Designing an antibody against a MoaD/ThiS family protein

The target, a MoaD/ThiS family protein from Myxococcia, poses a mixed chemical problem. Its site combines hydrophobic side chains with acidic residues and loops rich in glycine and asparagine. A binder must cover the oily parts while satisfying the polar groups it shields from water.

Target sequence: MVRVEFASHLGRTLGVREARVEAGSVRELLRALSRTHGRPFDEAVRSCKVIVNGTNVAFLQGERTRLADGDEVVLLPPLAGG

Starting antibody Fv: VH: QVQLQQSRAELARPGASVKMSCKASGYTYTILQIQWVKQRPGQALEWIGYILIQYDYVKNNQKFKDKATLTADKSSSTAYMQLSSLTSDDSAVYYCARNIPRDMYWGQGTTLTVSS VL: DIVLTQSPAILSVTPGDSVSLSCRASQSIHNRLHWYQQRSHESPRLLITYTSRLASGIPSRFSGNGSGTDFTLNINSVETEDFGMYFCQQWLQSPFTFGGGTKLEIK

Here is the predicted structure of the unmutated complex.
Amino acid sequence: MVRVEFASHLGRTLGVREARVEAGSVRELLRALSRTHGRPFDEAVRSCKVIVNGTNVAFLQGERTRLADGDEVVLLPPLAGG
Amino acid sequence: QVQLQQSRAELARPGASVKMSCKASGYTYTILQIQWVKQRPGQALEWIGYILIQYDYVKNNQKFKDKATLTADKSSSTAYMQLSSLTSDDSAVYYCARNIPRDMYWGQGTTLTVSS
Amino acid sequence: DIVLTQSPAILSVTPGDSVSLSCRASQSIHNRLHWYQQRSHESPRLLITYTSRLASGIPSRFSGNGSGTDFTLNINSVETEDFGMYFCQQWLQSPFTFGGGTKLEIK
Repeated sequence: MVRVEFASHLGRTLGVREARVEAGSVRELLRALSRTHGRPFDEAVRSCKVIVNGTNVAFLQGERTRLADGDEVVLLPPLAGG
Repeated sequence: QVQLQQSRAELARPGASVKMSCKASGYTYTILQIQWVKQRPGQALEWIGYILIQYDYVKNNQKFKDKATLTADKSSSTAYMQLSSLTSDDSAVYYCARNIPRDMYWGQGTTLTVSS
Repeated sequence: DIVLTQSPAILSVTPGDSVSLSCRASQSIHNRLHWYQQRSHESPRLLITYTSRLASGIPSRFSGNGSGTDFTLNINSVETEDFGMYFCQQWLQSPFTFGGGTKLEIK
């Protein structure tokens, strides 16, 4: 199971701060979360950064980044200071 | 070219606090992740935590949750670590490091000596 | 916390020897392992990430292999600049713990 943290106001929007999800890639993870949370997640995630074990997936393989059991994924929404 | 410049060596008394810095220069990325690591003389490295400077997001090693406080100044691309309630066990070299694709840049280290 | 046990603690070799350094994890970390080199009086330097992927600028005489709990750093034909400390680090789960290190020293 991959451990997911919904950081900051994203957790309030979804009504949950954490989830455990079976997924082999970031793409699979995002699809699984979309199935569980629906449109509120789909809209919010477009502006989020995806952090895998402390690294932004933009510096990895993006959505193709592979995940293993025990990986820690943080979904970070944009800062409110804009 | 990315460089991490750490603040000067510190000498402190038991019970005091110190705050050390890690300034990133040669900025080329939108997200700055800075990790902090402790190394006592001749010993292994200990992971303290990381900060995502642009997001005020901190992940701490629970062992250090009451010892080390990680903060940052986004405008200067500088990360800070404050160590509190110092004891002789806090005497060590403290490194910051920045993880990037296929590489990692390390600061030169800040030596802290705690003595009475 | 995931414990990494490195062996041997000290490895004495002559330049030109080929060596293998071991890192064992207390639970599966898949391939989430870094290898570092630390020469005397220097900061650590990343050698390998994802168990086997060479970091930028690292000579091909360094290689890594393993998976799950058992990992190896190989140095083919040790050069004089290779003497120093070697650490493994797991980055599957925070805290991202380090092994105790192996000192590679000249015989």

Numbering runs sequentially along each chain, and antibody residues are marked VH or VL. All structures and binding effects here are computed, and none has been tested by experiment. Each variant is compared with the reference, the best design up to that point.

Q: What do VH Y57W and VL Y50R do? VH Y57, in CDR-H2, hydrogen-bonds to target E5 and packs against E5, V74 and L76. VL Y50, in CDR-L2, grazes target L60.

A: Predicted affinity decreases sharply. VH W57 keeps the packing and adds target A7 but loses the hydrogen bond, while VL R50 hydrogen-bonds to target Q61. Either the bulkier ring or the new charge could be responsible.

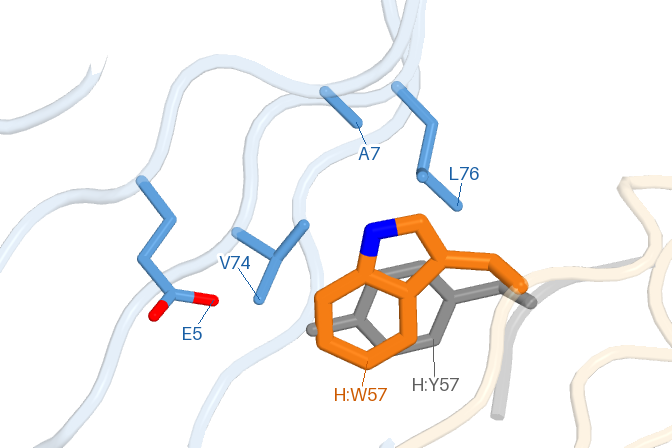
VH Y57W beside target E5, A7, V74 and L76, with the old side chain gray, the new one orange and target residues blue. Each close-up shows one of several predicted models, with close polar atoms joined by dashes; some don't hold up in repeat predictions, and the text doesn't count them.

Q: VH P101, in CDR-H3, rests against target F59. What happens with VH P101N?

A: Predicted binding is essentially unchanged, and the reference stays. Asparagine also packs against F59, suggesting that this contact does not require proline's ring.

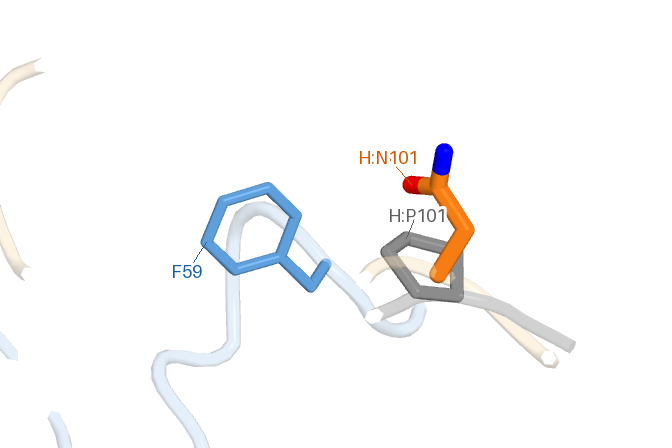
VH P101N next to target F59.

Q: What about VH I31V, which shortens a CDR-H1 side chain lying against target K49 and N56?

A: Predicted affinity increases, making this the new reference. Valine touches the same residues, so the contacts do not explain the gain. One less methylene may simply fit more comfortably.

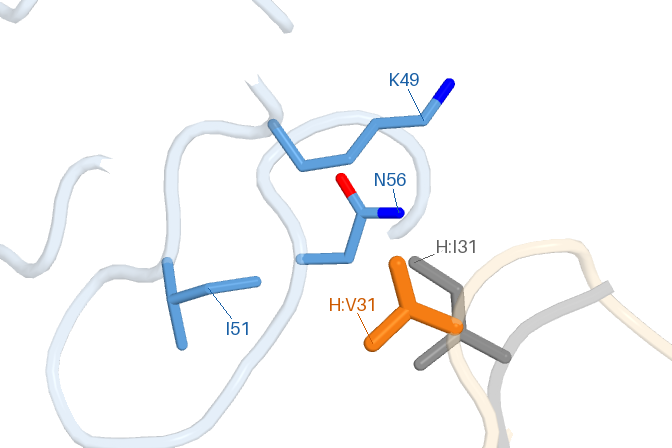
VH I31V with target K49, I51 and N56.

Q: How do VH L52F and VL W91F fare together? VH L52 packs against target I51. VL W91, in CDR-L3, packs against target N53 and hydrogen-bonds to it through its own backbone.

A: Predicted binding is stronger, and both mutations carry forward. VH F52 reaches target L76 as well as I51, while VL F91 keeps the backbone bond but gives up the packing. Better coverage of the hydrophobic strands is a plausible reason, though neither mutation is tested alone.

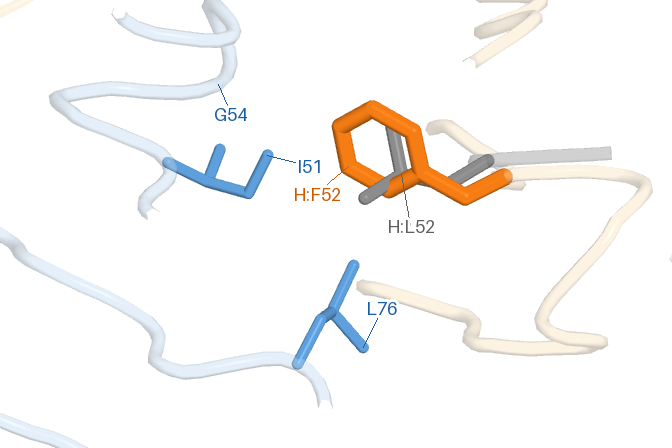
VH L52F with target I51, G54 and L76.

Q: What follows from VL Y50T, L92M, Q93S and F96M? In the reference, VL Y50 lies against target L60, VL L92 against G70 and D71, and VL F96 against N53, while VL Q93 brushes E72.

A: Predicted affinity is much lower. VL T50 and M96 make no lasting contact, and VL M92 and S93 only skim the target. The antibody shifts, gaining a salt bridge from VH K59 to target E72 but losing the hydrogen bond from VH N99 to target T55 and the hold of VL H30 on target A68 and D69. Removing so much packing probably unsettles the light chain.

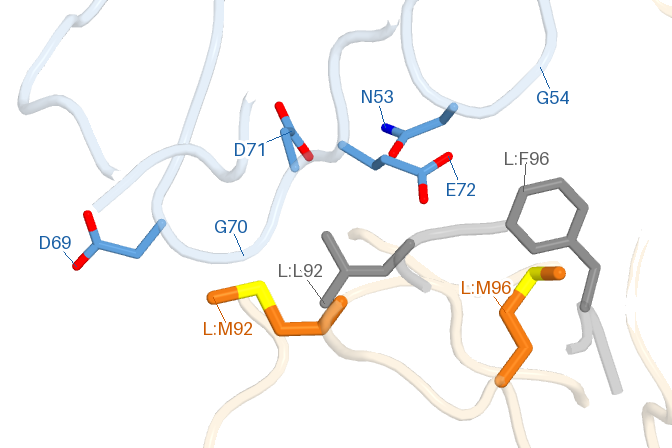
VL L92M and F96M with target N53, G54 and D69 through E72.

Q: What is the effect of VH Y55F and Y57L with VL R32N and Y50I? VH Y55 covers target K49, L76, P77 and P78, and VH Y57 bonds to E5 while covering A7, V74 and L76. VL R32 forms a salt bridge with target D71, and VL Y50 meets L60.

A: The predicted effect is strongly negative. No reliable binding arrangement emerges, so new contacts cannot be described. Losing a charge pair and two rings at once may be too much, but their shares are unknown.

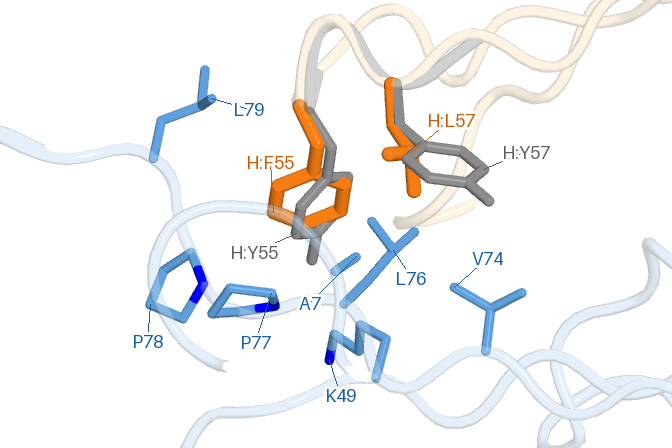
VH Y55F and Y57L, overlaid on the reference pose, near target A7, K49, V74 and L76 through L79.

Q: How does the design respond to VH V31Y and Y55Q with VL R53G and L92F? VH V31 touches target K49, and VH Y55 spans K49 and L76 through P78. VL R53 grazes target Q61, and VL L92 covers G70 and D71.

A: Predicted affinity stays about level, so the reference is retained. VH Y31 adds target N56 and F59, and VL F92 adds D69. However, VH Q55 keeps only target L76, VL G53 has no steady partner, and the hydrogen bonds from VH N99 and VL F91 disappear. Gains and losses may cancel.

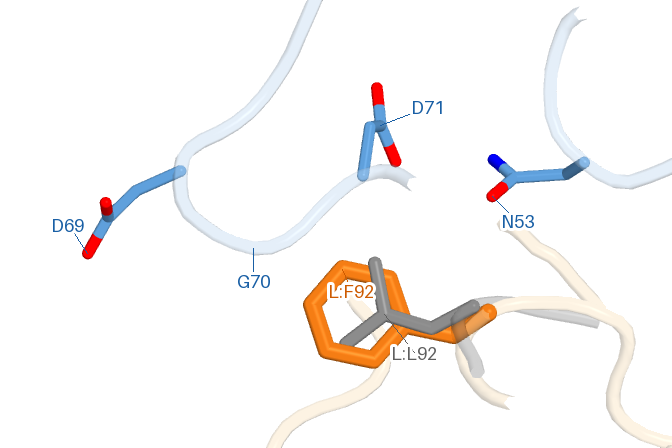
VL L92F with target N53, D69, G70 and D71.

Q: What if VH Y55M and Y57Q replace the two CDR-H2 tyrosines flanking target L76, the second of which bonds to E5?

A: Predicted binding is far weaker. VH M55 touches target S8, L76 and P77. VH Q57 preserves the E5 hydrogen bond but none of the packing, and VH Y50 leaves target G54. That bond apparently cannot compensate for trading flat rings for flexible chains.

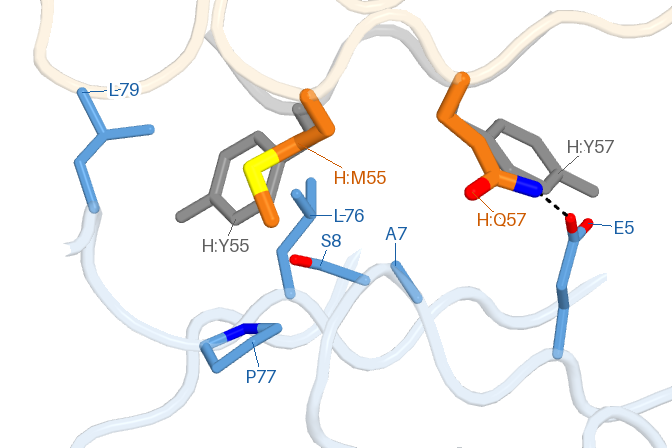
VH Y55M and Y57Q near target E5, A7, S8, L76, P77 and L79, with the reference overlaid on the variant's pose.

Q: What comes of VH Y50I and VL H30R? VH Y50 sits against target G54. VL H30, in CDR-L1, packs against target A68 and hydrogen-bonds to the D69 backbone.

A: The pair is predicted to diminish binding. VH I50 still meets G54, while VL R30 keeps A68 and exchanges the backbone bond for a salt bridge with D69. An exposed charge pair may be worth less than the bond it replaces, or isoleucine may cover glycine less well.

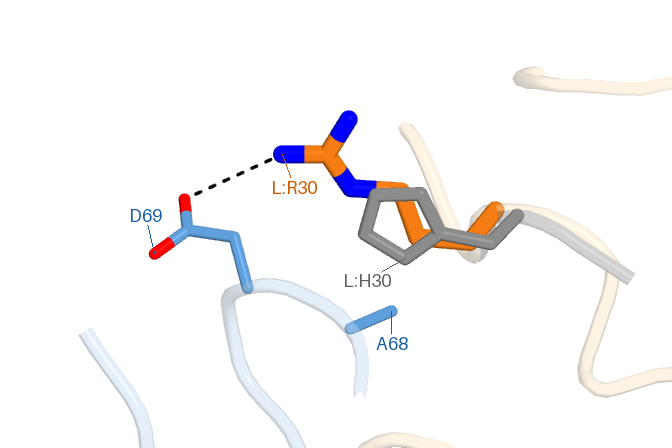
VL H30R with target A68 and D69.

Q: VH I100, in CDR-H3, brushes target F59, and VL Y50 packs against L60. What do VH I100L and VL Y50L do?

A: Predicted affinity decreases greatly. Neither leucine stays in touch with the target's helical residues, although VL H30 gains packing on target D69 and VL Q93 bonds to target R3. Every variant replacing VL Y50 fares much worse, which suggests the tyrosine matters, but other mutations always accompany it.

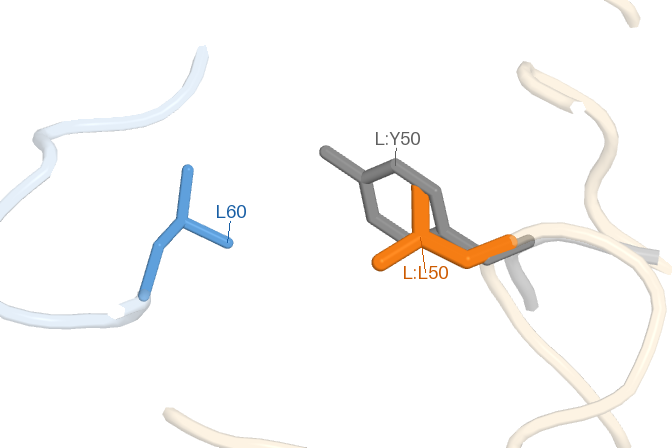
VL Y50L near target L60.

Q: What happens when VL R32V alone replaces the CDR-L1 arginine paired with target D71?

A: Predicted binding is much weaker, and modeling finds no dependable pose. Valine is short and uncharged, so it cannot partner the carboxylate. The salt bridge is probably an anchor, consistent with the earlier variant containing VL R32N.

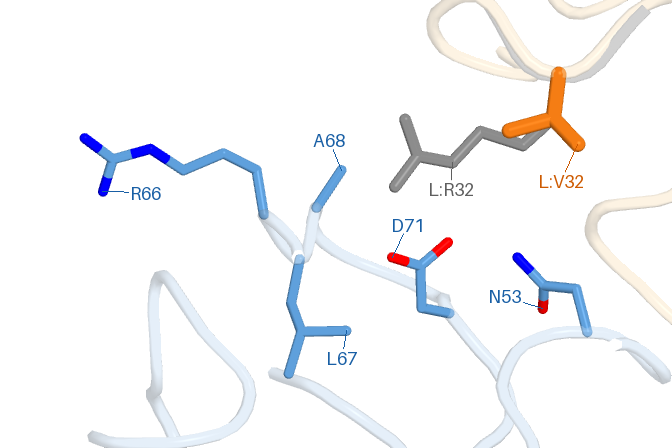
VL R32V, overlaid on the reference pose, with target N53, R66, L67, A68 and D71.

Q: How do VH Q33N and Y57F combine with VL S94T and F96W? VH Q33 hydrogen-bonds to the target G54 backbone, and VH Y57 bonds to E5 while covering the nearby hydrophobic patch. VL S94 bonds to target E72 through backbone and side chain, and VL F96 packs against N53.

A: Predicted affinity is higher, and the reference takes on all four. VH N33 and VL T94 preserve their hydrogen bonds, VH F57 keeps the packing without the E5 bond, and VL W96 extends over target G54. The VH Y50 contact with G54 and the VL F91 backbone bond are lost. The larger VL ring may cover the loop better, though no mutation can be credited individually.

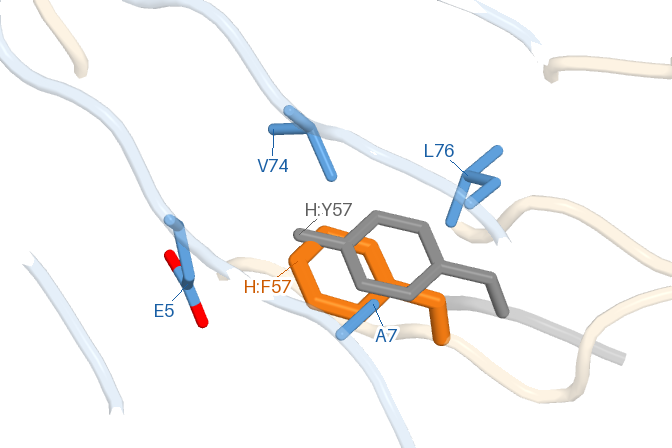
VH Y57F with target E5, A7, V74 and L76.

Q: What about VH Y29L, V31W and F57I with VL L92H? VH Y29 packs against target F59, VH V31 against K49, and VH F57 against E5, A7, V74 and L76. VL L92 covers target G70 and D71.

A: The predicted effect is negative. VH W31 adds target L76, VL H92 hydrogen-bonds to D69 and D71, and VH Y55 bonds to the P77 backbone. Yet VH L29 loses F59 and VH I57 only skims its patch. The lost aromatic packing probably outweighs the additions.

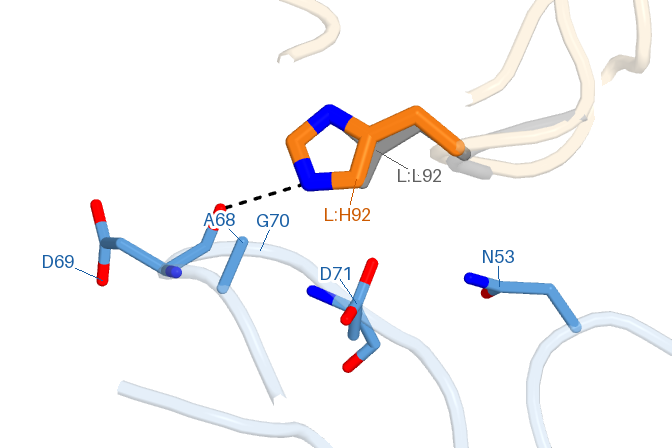
VL L92H with target N53 and A68 through D71.

Q: What does VH F57G do by removing the ring over target E5, A7, V74 and L76?

A: Predicted affinity is far lower. Glycine makes no steady contact, and VH N33 and F52 both lose hold of target G54. The ring likely covers the patch and steadies its neighbors, while glycine may also loosen the loop.

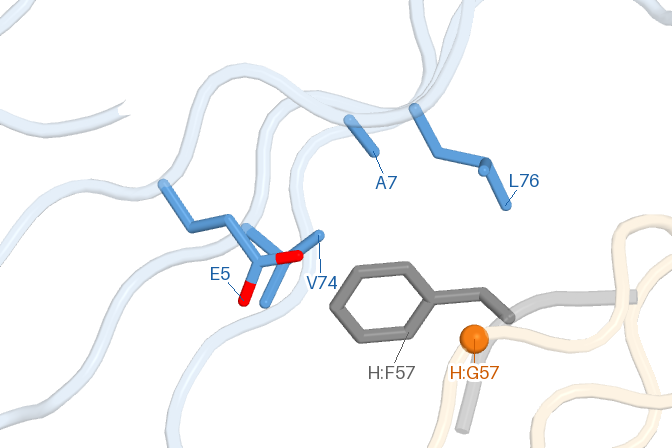
VH F57G with target E5, A7, V74 and L76.

Q: VL F91 now only grazes target N53. What is the effect of VL F91K?

A: Predicted binding is weaker. VL K91 restores the backbone bond to N53 and VH Q54 reaches target L79, but VH F52 loses G54. The contacts offer no clear explanation, although a ring here may support the binding loops better than a charged chain.

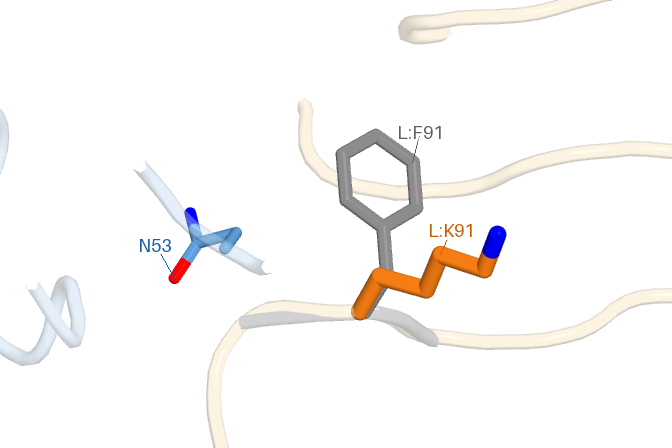
VL F91K beside target N53.

Q: What happens with VH F57P, which puts proline where phenylalanine covers target E5, A7, V74 and L76?

A: Predicted affinity decreases. Proline makes only glancing contact with L76, probably because its compact ring cannot span the patch.

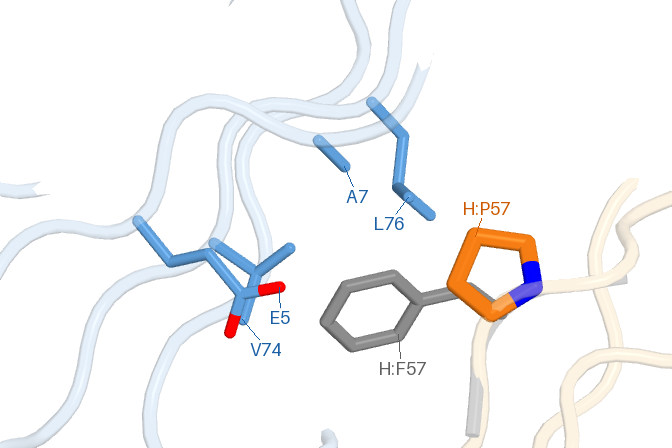
VH F57P with target E5, A7, V74 and L76.

The best design carries VH I31V, Q33N, L52F and Y57F with VL W91F, S94T and F96W. Its predicted binding is far stronger than that of the starting antibody, and its interface is modeled with confidence.

Final sequence: VH: QVQLQQSRAELARPGASVKMSCKASGYTYTVLNIQWVKQRPGQALEWIGYIFIQYDFVKNNQKFKDKATLTADKSSSTAYMQLSSLTSDDSAVYYCARNIPRDMYWGQGTTLTVSS VL: DIVLTQSPAILSVTPGDSVSLSCRASQSIHNRLHWYQQRSHESPRLLITYTSRLASGIPSRFSGNGSGTDFTLNINSVETEDFGMYFCQQFLQTPWTFGGGTKLEIK

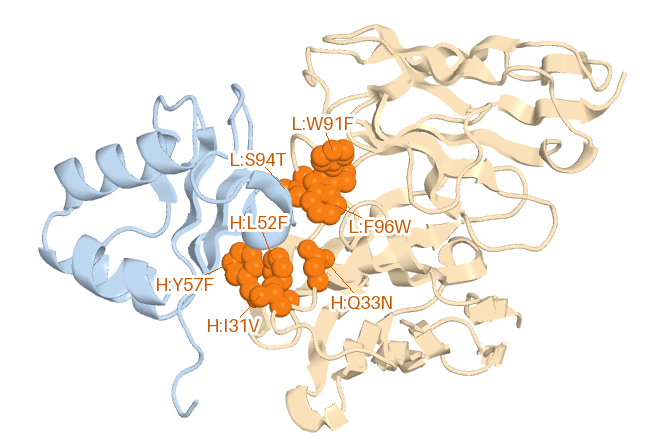
The final complex, with the target pale blue, the antibody pale orange and side chains that differ from the start as orange spheres.

For this target, the predictions favor aromatic coverage of the patch around I51, V74 and L76, supplied by VH F52, Y55 and F57. At VH 57, the ring appears more important than a hydrogen bond to target E5, which VH K59 pairs with anyway. They also favor arginine at VL 32 facing target D71, and valine over isoleucine at VH 31.

Evidence from combined mutations supports small hydrogen-bonding side chains at VH 33 and VL 94, facing target G54 and E72, and tryptophan at VL 96 over N53 and G54. It also supports keeping VH Y29, VL H30, VL Y50 and VL L92. The predictions argue against glycine or proline at VH 57, valine at VL 32, lysine at VL 91, and giving up broad packing for extra polar contacts.